The target was a nuclear transport factor 2 family protein from an Acidobacteriota bacterium.

Target sequence: MNEQKNTETARRAYDLFKAGDIESLMGLYTDDASWESPKTENVAHSGKRKGKQQMLEFMSLVGEHSENIHFEPRETIAQGNKVVVLGDYRWRIPATGKEYESDFVHVCTFNDDGKITSFKEYLDTAAARDAYTASAQAA

Starting nanobody, numbered sequentially along its chain: EVQLVESGGGQVETGGSLRLSCQASGSSSSGNIMAWFRQRPGKEREFVATITRKEGLTTYGSSVKGRFTISRDNAKSTVYLQMNSLKPEDTAVYYCYAFRNLRFSWGQGTQVTVSS

Modelled complex:
């Protein structure tokens, strides 16, 4: 029962993210939820964040530094209080003129109220680093 | 597509105040967040402030917290940045950003110059 509801919440989070409804998206999380992507050289939004203000900063940096070409959550696996989403995406980095694509894995952990308490992303960090690395002048 | 027009920049002495405005036009602003970034001379663009549409949730960059206030008027599709206690270090081009479709759109920027 909780696994199916948590899966529906995870799916809704992607719909809200794609629509740019970030306020509703943050409403799916607890106030002190963690949000993490692997720390990656030249990727300003990478690393760990906690709480809605830092999540909003993450969204602002993603929007400033990257443009989505596609974003496809393909498969979900739910067990206990976790939903794991497997998918792929492609991004253009305007500052470098480069693109990258990667498979991704998102691990969402839920509390008993059906709110997300943690989000952790796994991706091809070499591809991201290379796309964010300027060709003409190093940062 | 969202179009953004910044205004309110200019010259001011240290300790002074300015109010920047950003008027959004285009098809949709529902659910959007709006942000201010700035680019100081010789520096990369940096985050200044963000506000959400419905609940008005805000966050600020550490260098402006307590001095700058972001607000919005949804009826006018306008976001404001009230800048108080200005310092020479606040001299920059200020850009208004609107988040949509997993990216920000931005305007042309408005220059703020704070003299000693």
């Amino acid at each position: 029962m909780n696994e199916q509801k948590n899966t529906e919440t995870a799916r809704r989070a992607y719909d809200l993210f794609k629509a740019g409804d970030i306020e509703s998206l943050m409403g799916l999380y607890t106030d002190d939820a963690s949000w993490e992507s692997p720390k990656t050289e030249n990727v300003a939004h990478s690393g760990k964040r906690k709480g809605k203000q830092q999540m909003l900063e993450f969204m602002s940096l993603v929007g400033e530094h990257s443009e989505n070409i596609h974003f496809e959550p393909r498969e979900t696996i739910a067990q206990g209080n976790k939903v794991v989403v497997l998918g792929d995406y492609r991004w253009r980095i305007p500052a470098t003129g480069k693109e990258y694509e990667s498979d991704f894995v998102h691990v969402c952990t839920f509390n008993d109220d059906g709110k997300i308490t943690s989000f952790k992303e796994y991706l091809d960090t070499a591809a991201a680093r290379d796309a964010y690395t300027a060709s003409a002048q190093a940062a | 597509e969202v179009q953004l027009v910044e205004s309110g920049g200019g010259q001011v002495e240290t300790g002074g105040s300015l109010r920047l405005s950003c008027q959004a036009s285009g098809s949709s602003s529902s659910g959007n967040i709006m942000a201010w970034f700035r680019q100081r001379p010789g520096k990369e663009r940096e985050f200044v402030a963000t506000i959400t549409r419905k609940e008005g949730l805000t966050t600020y960059g550490s260098s402006v917290k307590g001095r700058f206030t972001i607000s919005r008027d949804n009826a006018k599709s306008t976001v404001y940045l009230q800048m108080n206690s200005l310092k020479p270090e606040d001299t920059a081009v200020y850009y208004c950003y609107a988040f949509r479709n997993l990216r920000f759109s931005w305007g042309q920027g408005t220059q703020v110059t704070v003299s000693s």

Every structure and outcome here came from computer predictions of the interface, and none was measured.

## Round 1: Positions 31 and 104

Scoring of G31R+F104L against the target placed it below the starting design in predicted binding. These mutations put a long, positive side chain into CDR1 and traded an aromatic ring for leucine in CDR3. Neither design could be placed reliably on the target, so there were no contacts to explain the difference.

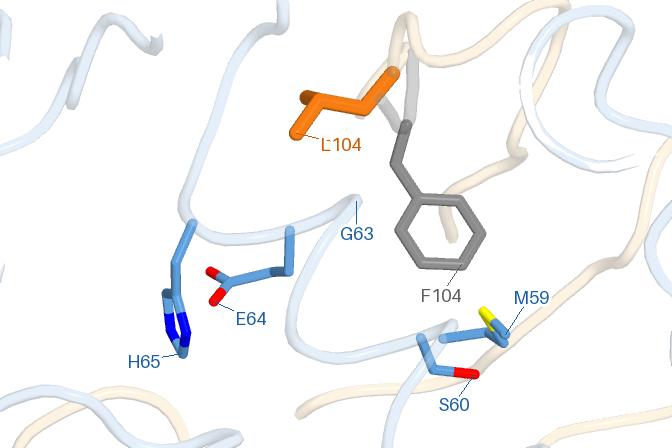
F104L is shown near the target's Ser60, Gly63 and Glu64, with the old side chain in gray, the new one in orange and target residues in blue. The close-ups each come from a single predicted structure, whose polar contacts are dashed; the text goes by what most predictions agree on, which may be fewer bonds.

## Round 2: Positions 57 and 103

With L57F+R103M present, the binder's hold on the target was predicted to loosen. CDR2 gained an aromatic ring and CDR3 lost a positive charge, but the binding position remained uncertain and offered no explanation. The starting design stayed in place.

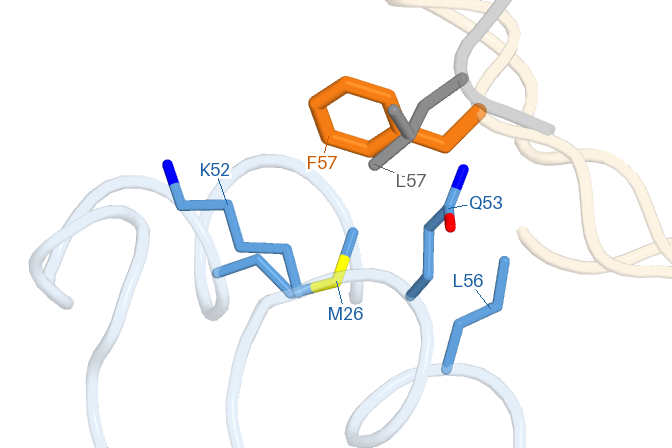
L57F is shown beside the target's Met26, Lys52, Gln53 and Leu56.

## Round 3: Position 54

The K54R variant showed greatly improved binding in the prediction. With lysine at this CDR2 position, the nanobody had no dependable placement. With arginine it settled onto the target, and its Arg54 formed a salt bridge with the target's Asp21, a hydrogen bond with Ser24, and both a backbone hydrogen bond and close packing with Glu23.

Both side chains are positive, so charge alone was an unlikely explanation. Arginine ends in a broad, flat group that can donate hydrogen bonds in several directions, which probably suited this cluster of acidic and polar residues. K54R was carried forward.

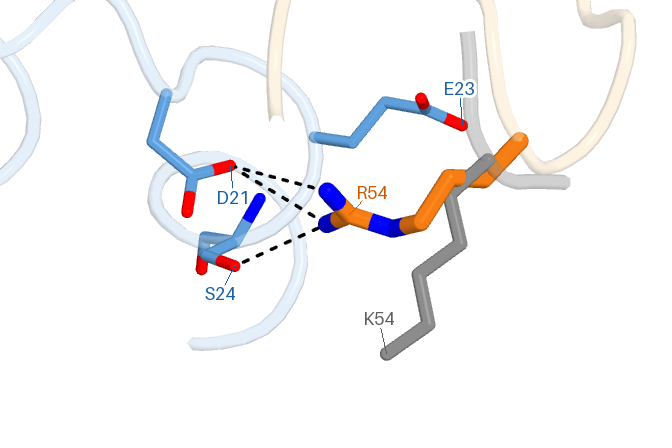
K54R is shown with the target's Asp21, Glu23 and Ser24.

## Round 4: Position 97

Against the best design so far, the Y97M variant lost on predicted affinity. The binder's Tyr97, in CDR3, had only grazed the target's Glu64, and methionine merely brushed Ser60 instead. The binder's framework residue Phe47 also lost its packing against the target's Leu61. That loss may have mattered, since methionine offered little in return here. Tyrosine stayed.

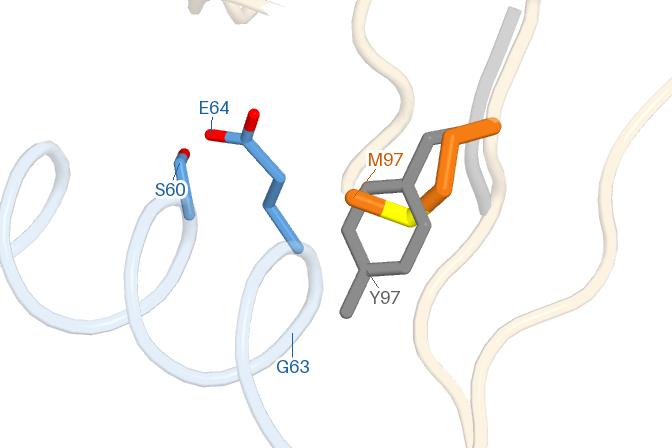
Y97M is shown near the target's Ser60, Gly63 and Glu64.

## Round 5: Positions 53 and 104

From what the model said, R53P+F104P likely enhanced binding. In CDR2, Arg53 had made a backbone hydrogen bond to the target's Glu23, whereas proline rested against that residue. In CDR3, proline kept the contact that Phe104 had made with the target's Gly63. The binder's Tyr97 gained a hydrogen bond to the backbone of the target's Ser60, while its Phe47 and Phe99 drew away from the target's Leu61 and Gly20, respectively.

Proline restricts the backbone and may have steadied either loop, though neither mutation could be credited alone. Both were carried forward.

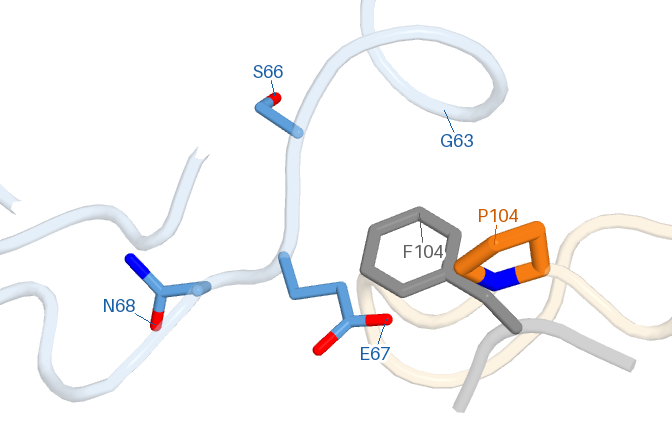
F104P is shown with the target's Gly63, Ser66, Glu67 and Asn68.

## Round 6: Positions 52 and 103

In terms of predicted binding, T52N+R103Y made the binder far inferior to the best design so far. Thr52, in CDR2, had hydrogen-bonded to the target's Glu23 while nestling against both Glu23 and Leu56. Arg103, in CDR3, had hydrogen-bonded to the backbone of the target's Asn68. After the mutations, the model could no longer place the nanobody with confidence.

Threonine offers a hydroxyl and a methyl group in a small space, a plausible match for one acidic and one greasy neighbor. Asparagine lacks that combination, but this round could not separate the two changes.

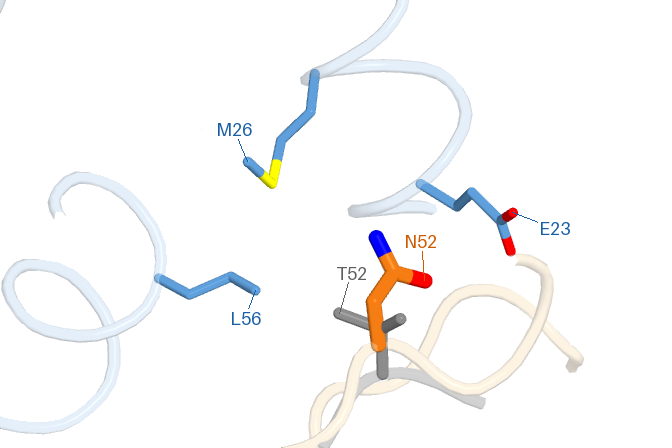
T52N is shown beside the target's Glu23, Met26 and Leu56.

## Round 7: Position 33

Scoring of I33N placed its predicted binding below that of the best design so far. Ile33, in CDR1, had lain against the target's Ile22 and Leu56. Asparagine still touched Ile22 and added a hydrogen bond to the backbone of the target's Gly20, but lost Leu56.

The binder's Asn101 gained contact with the target's Ala19, yet its Tyr97 and Arg103 lost their hydrogen bonds to the target's backbone, and its Leu102 left the target's Phe71. A polar amide was apparently a poor substitute for isoleucine on this hydrophobic patch.

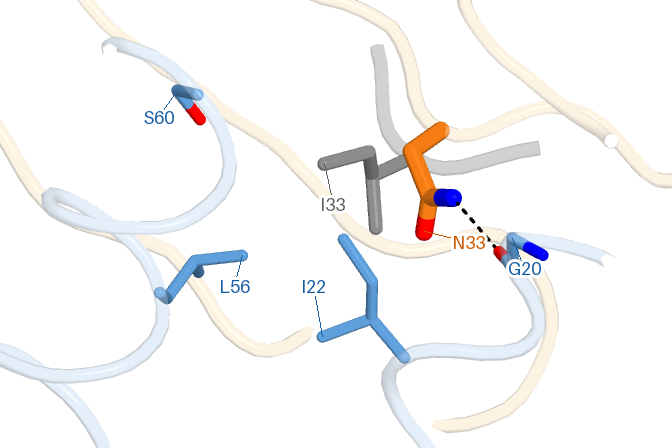
I33N is shown with the target's Gly20, Ile22, Leu56 and Ser60.

## Round 8: Position 52

With T52H present, the binder's hold was expected to loosen sharply. The binder's Thr52 had engaged the target's Glu23 and Leu56, while the histidine variant had no trustworthy placement at all. This time the mutation stood alone, so the loss could be traced to position 52. Histidine and asparagine are both larger than threonine and lack its hydroxyl and methyl, suggesting a snug site with little room for substitutes.

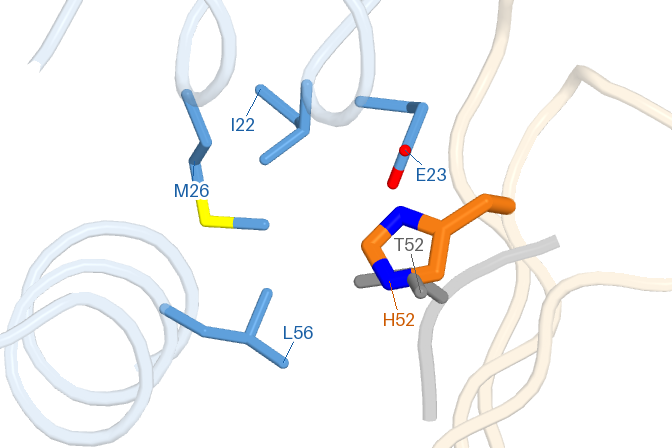
T52H is shown beside the target's Ile22, Glu23, Met26 and Leu56.

## Round 9: Positions 97 and 102

The Y97M+L102M variant showed improved binding in the model. In CDR3, Met97 kept tyrosine's packing against the target's Gly63 and Glu64 but gave up the hydrogen bond to Ser60. The binder's Met102 kept leucine's contacts with the target's Phe17, Lys18, Asn68 and Phe71, and added a hydrogen bond between its own backbone and that of Asn68. The binder's Leu57 lost contact with the target's Gln53.

Methionine is unbranched and flexible, and at 102 it may have let the backbones approach while still filling the hydrophobic site. Y97M alone had scored worse, which pointed toward L102M, but that test preceded the prolines, so the credit remained uncertain. Both mutations were carried forward.

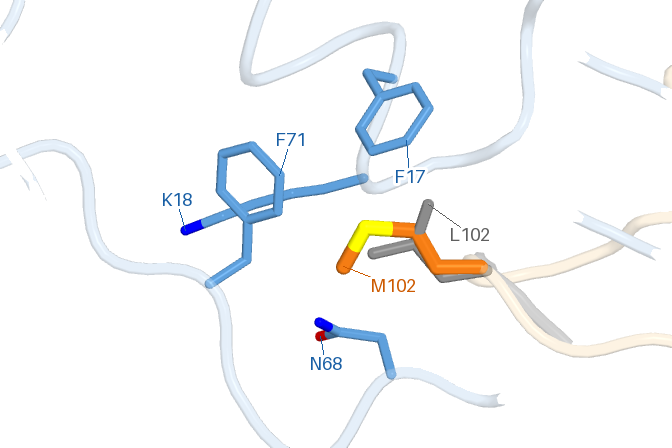
L102M is shown among the target's Phe17, Lys18, Asn68 and Phe71.

## Round 10: Positions 99 and 103

Against the best design so far, F99Y+R103Y roughly tied on predicted affinity. In CDR3, Tyr99 sat against the target's Ile22 and Gly63, as phenylalanine had. The binder's Arg103 had by now only skimmed the target's Glu67 and Asn68, and tyrosine leaned on Glu67 more fully. The binder's Asn101 also gained a backbone hydrogen bond with the target's Ala19.

The extra contacts brought no clear benefit, and the pair was not kept. Its tolerance of R103Y did suggest that T52N had been the main problem in round 6.

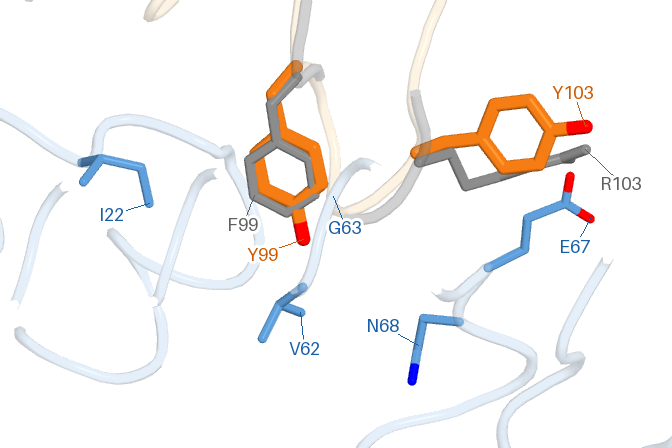
F99Y+R103Y is shown with the target's Ile22, Val62, Gly63, Glu67 and Asn68.

## Round 11: Position 50

According to the model, T50K likely diminished binding by a wide margin. Thr50, in CDR2, had pressed against the target's Leu56 and hydrogen-bonded to Ser60. With lysine, no reliable arrangement of the complex emerged. A long, charged side chain probably could not fit where a short one had sat so close to the target's helix.

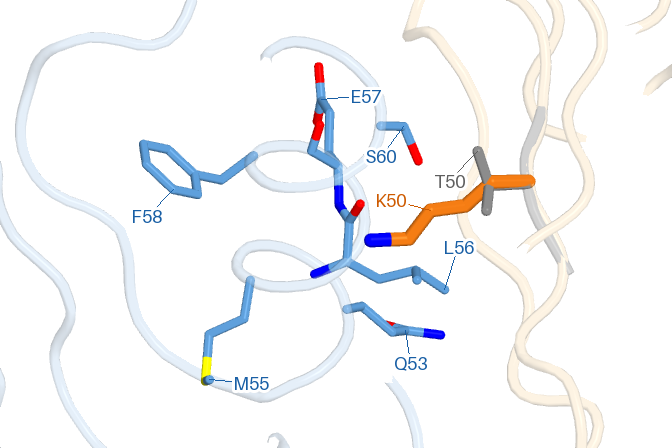
The T50K variant is laid onto the earlier design's pose, near the target's Gln53, Leu56, Glu57 and Ser60.

## Round 12: Positions 31 and 53

For binding the target, G31L+P53G was predicted to make the binder far inferior to the best design so far. In CDR1, Gly31 had been at the edge of the target's Gly20, and leucine reached Asp21. In CDR2, glycine kept only a trace of Pro53's contact with the target's Glu23. The binder's Leu57 gained the target's Met26, while its Phe99 lost Ile22.

These modest shifts did not explain so large a drop. A floppier CDR2, or a greasy leucine against an aspartate, could each have contributed.

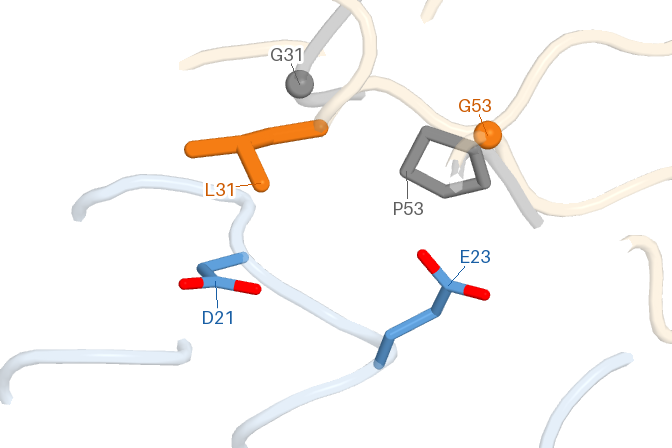
G31L+P53G is shown with the target's Asp21 and Glu23.

## Round 13: Positions 32 and 53

Scoring of N32G+P53N put it about level with the best design so far in predicted binding. Asn32, in CDR1, had no lasting contact, and glycine lightly touched the target's Gly20 and Glu23. The binder's Asn53 met Glu23 only faintly, where proline had rested against it.

Elsewhere, the binder's Gly31 gained a backbone hydrogen bond with the target's Ile22, its Ile33 shifted from the target's Leu56 to Ser60, and its Leu57 reached Met26. The binder's Arg54 lost a salt bridge to the target's Glu23, and its Phe99 left Ile22. Gains and losses seemed to cancel, so proline at 53 did not look indispensable. Neither mutation was kept.

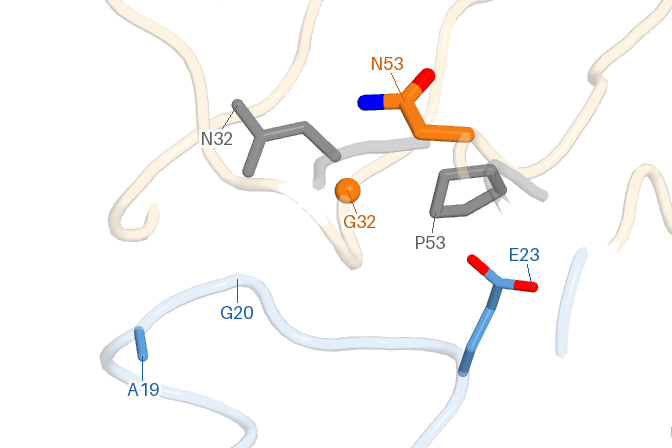
N32G+P53N is shown near the target's Ala19, Gly20 and Glu23.

## Round 14: Positions 99 and 102

With F99L+M102Y present, the binder's grip was predicted to weaken greatly. In CDR3, Phe99 had covered the target's Ile22 and Gly63, while Met102 had fitted among Phe17, Lys18, Asn68 and Phe71. The variant could not be positioned with any certainty. Position 102 had accepted leucine and methionine, so a rigid tyrosine ring may have been too bulky, though losing the ring at 99 could also have been responsible.

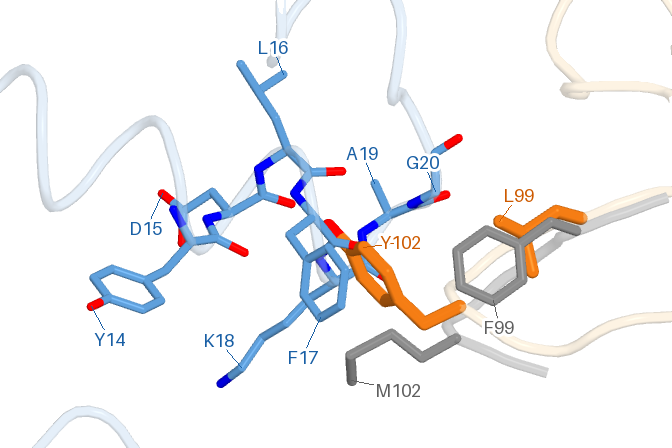
The F99L+M102Y variant is laid onto the earlier design's pose, near the target's Phe17, Lys18, Ala19 and Gly20.

## Round 15: Position 101

The N101T variant showed essentially unchanged binding in the prediction. Asn101, in CDR3, had only brushed the target's Lys18, Ala19 and Gly20. Threonine settled against the target's Phe17, Lys18 and Asn68, hydrogen-bonding to the backbones of Phe17 and Asn68, and the binder's Phe99 gained the target's Gly20 and Met59.

However, the binder's Met102 lost its packing with those same Phe17, Lys18 and Asn68 residues. One side chain had apparently taken over its neighbor's job, and the mutation was not kept.

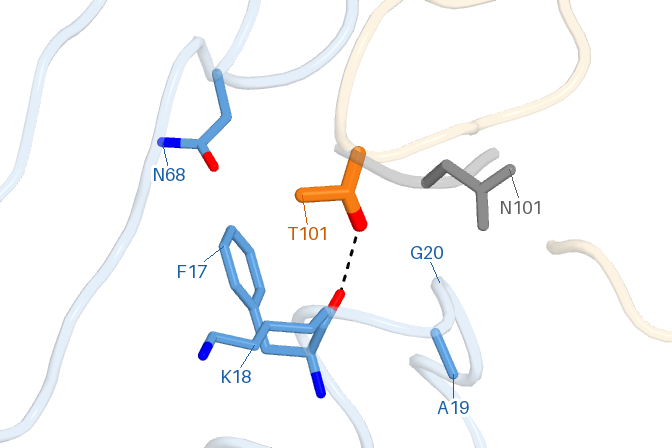
N101T is shown with the target's Phe17, Lys18, Ala19, Gly20 and Asn68.

## Round 16: Position 32

Against the best design so far, N32M lost on computed affinity. Neither asparagine nor methionine at this CDR1 position made a consistent contact with the target, so the contacts left the decline unexplained. Asparagine stayed.

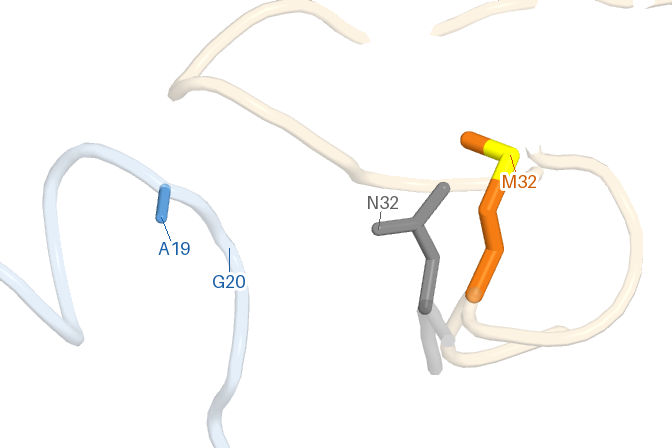
N32M is shown near the target's Ala19 and Gly20.

## Round 17: Positions 31 and 103

From what the model said, G31S+R103Y likely had little effect on binding. In CDR1, serine grazed the target's Gly20 just as glycine had. In CDR3, tyrosine again replaced arginine's faint contacts with firmer packing on the target's Glu67. Both positions seemed peripheral enough to accept these changes without benefit, and neither was kept.

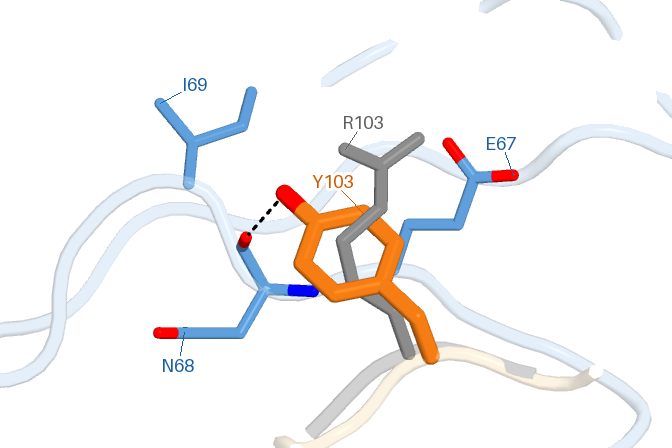
R103Y is shown with the target's Glu67, Asn68 and Ile69.

## What the target wanted

The best design overall came from round 9 and carried R53P+K54R+Y97M+L102M+F104P. It had a confidently modelled interface and was predicted to bind far better than the starting nanobody.

Final sequence: EVQLVESGGGQVETGGSLRLSCQASGSSSSGNIMAWFRQRPGKEREFVATITPREGLTTYGSSVKGRFTISRDNAKSTVYLQMNSLKPEDTAVYYCMAFRNMRPSWGQGTQVTVSS

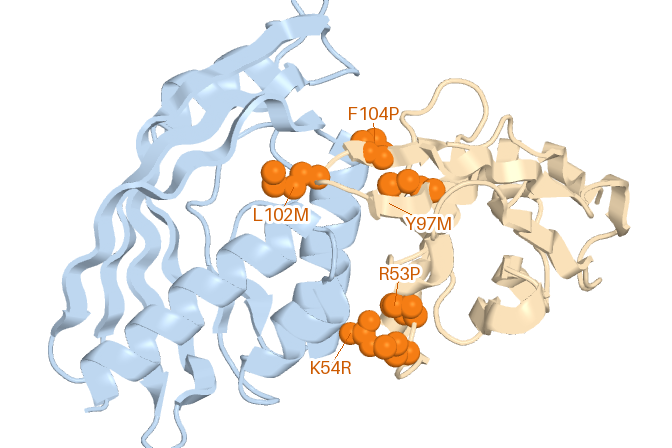
The final complex is shown with the target in pale blue, the binder in pale orange and the side chains that differ from the start as orange spheres.

The predictions favored an anchor in CDR2, with arginine at binder position 54 facing the target's Asp21, Glu23 and Ser24. Beside it, they favored small threonines at 50 and 52, which packed against the target's Leu56 while hydrogen-bonding to Ser60 and Glu23, respectively.

They also favored hydrophobic cover: isoleucine at binder position 33 over the target's Ile22 and Leu56, an aromatic ring at 99 over Ile22 and Gly63, and a flexible methionine at 102 by Phe17 and Phe71. The prolines at 53 and 104 helped as a pair, and Met97 helped only in the design that also had Met102. The binder's framework completed the surface, with Phe37, Phe47 and Trp106 against the target's helix from Glu57 to Glu64 and Arg45 in a salt bridge with Glu64, though these were never varied.

The changes to avoid, by these predictions, were larger side chains at binder positions 50 and 52, a polar residue at 33, methionine at 32, and the pairs G31L+P53G and F99L+M102Y. Extra contacts at 101 and 103 earned no predicted gain, so a new contact was best judged together with whatever it displaced.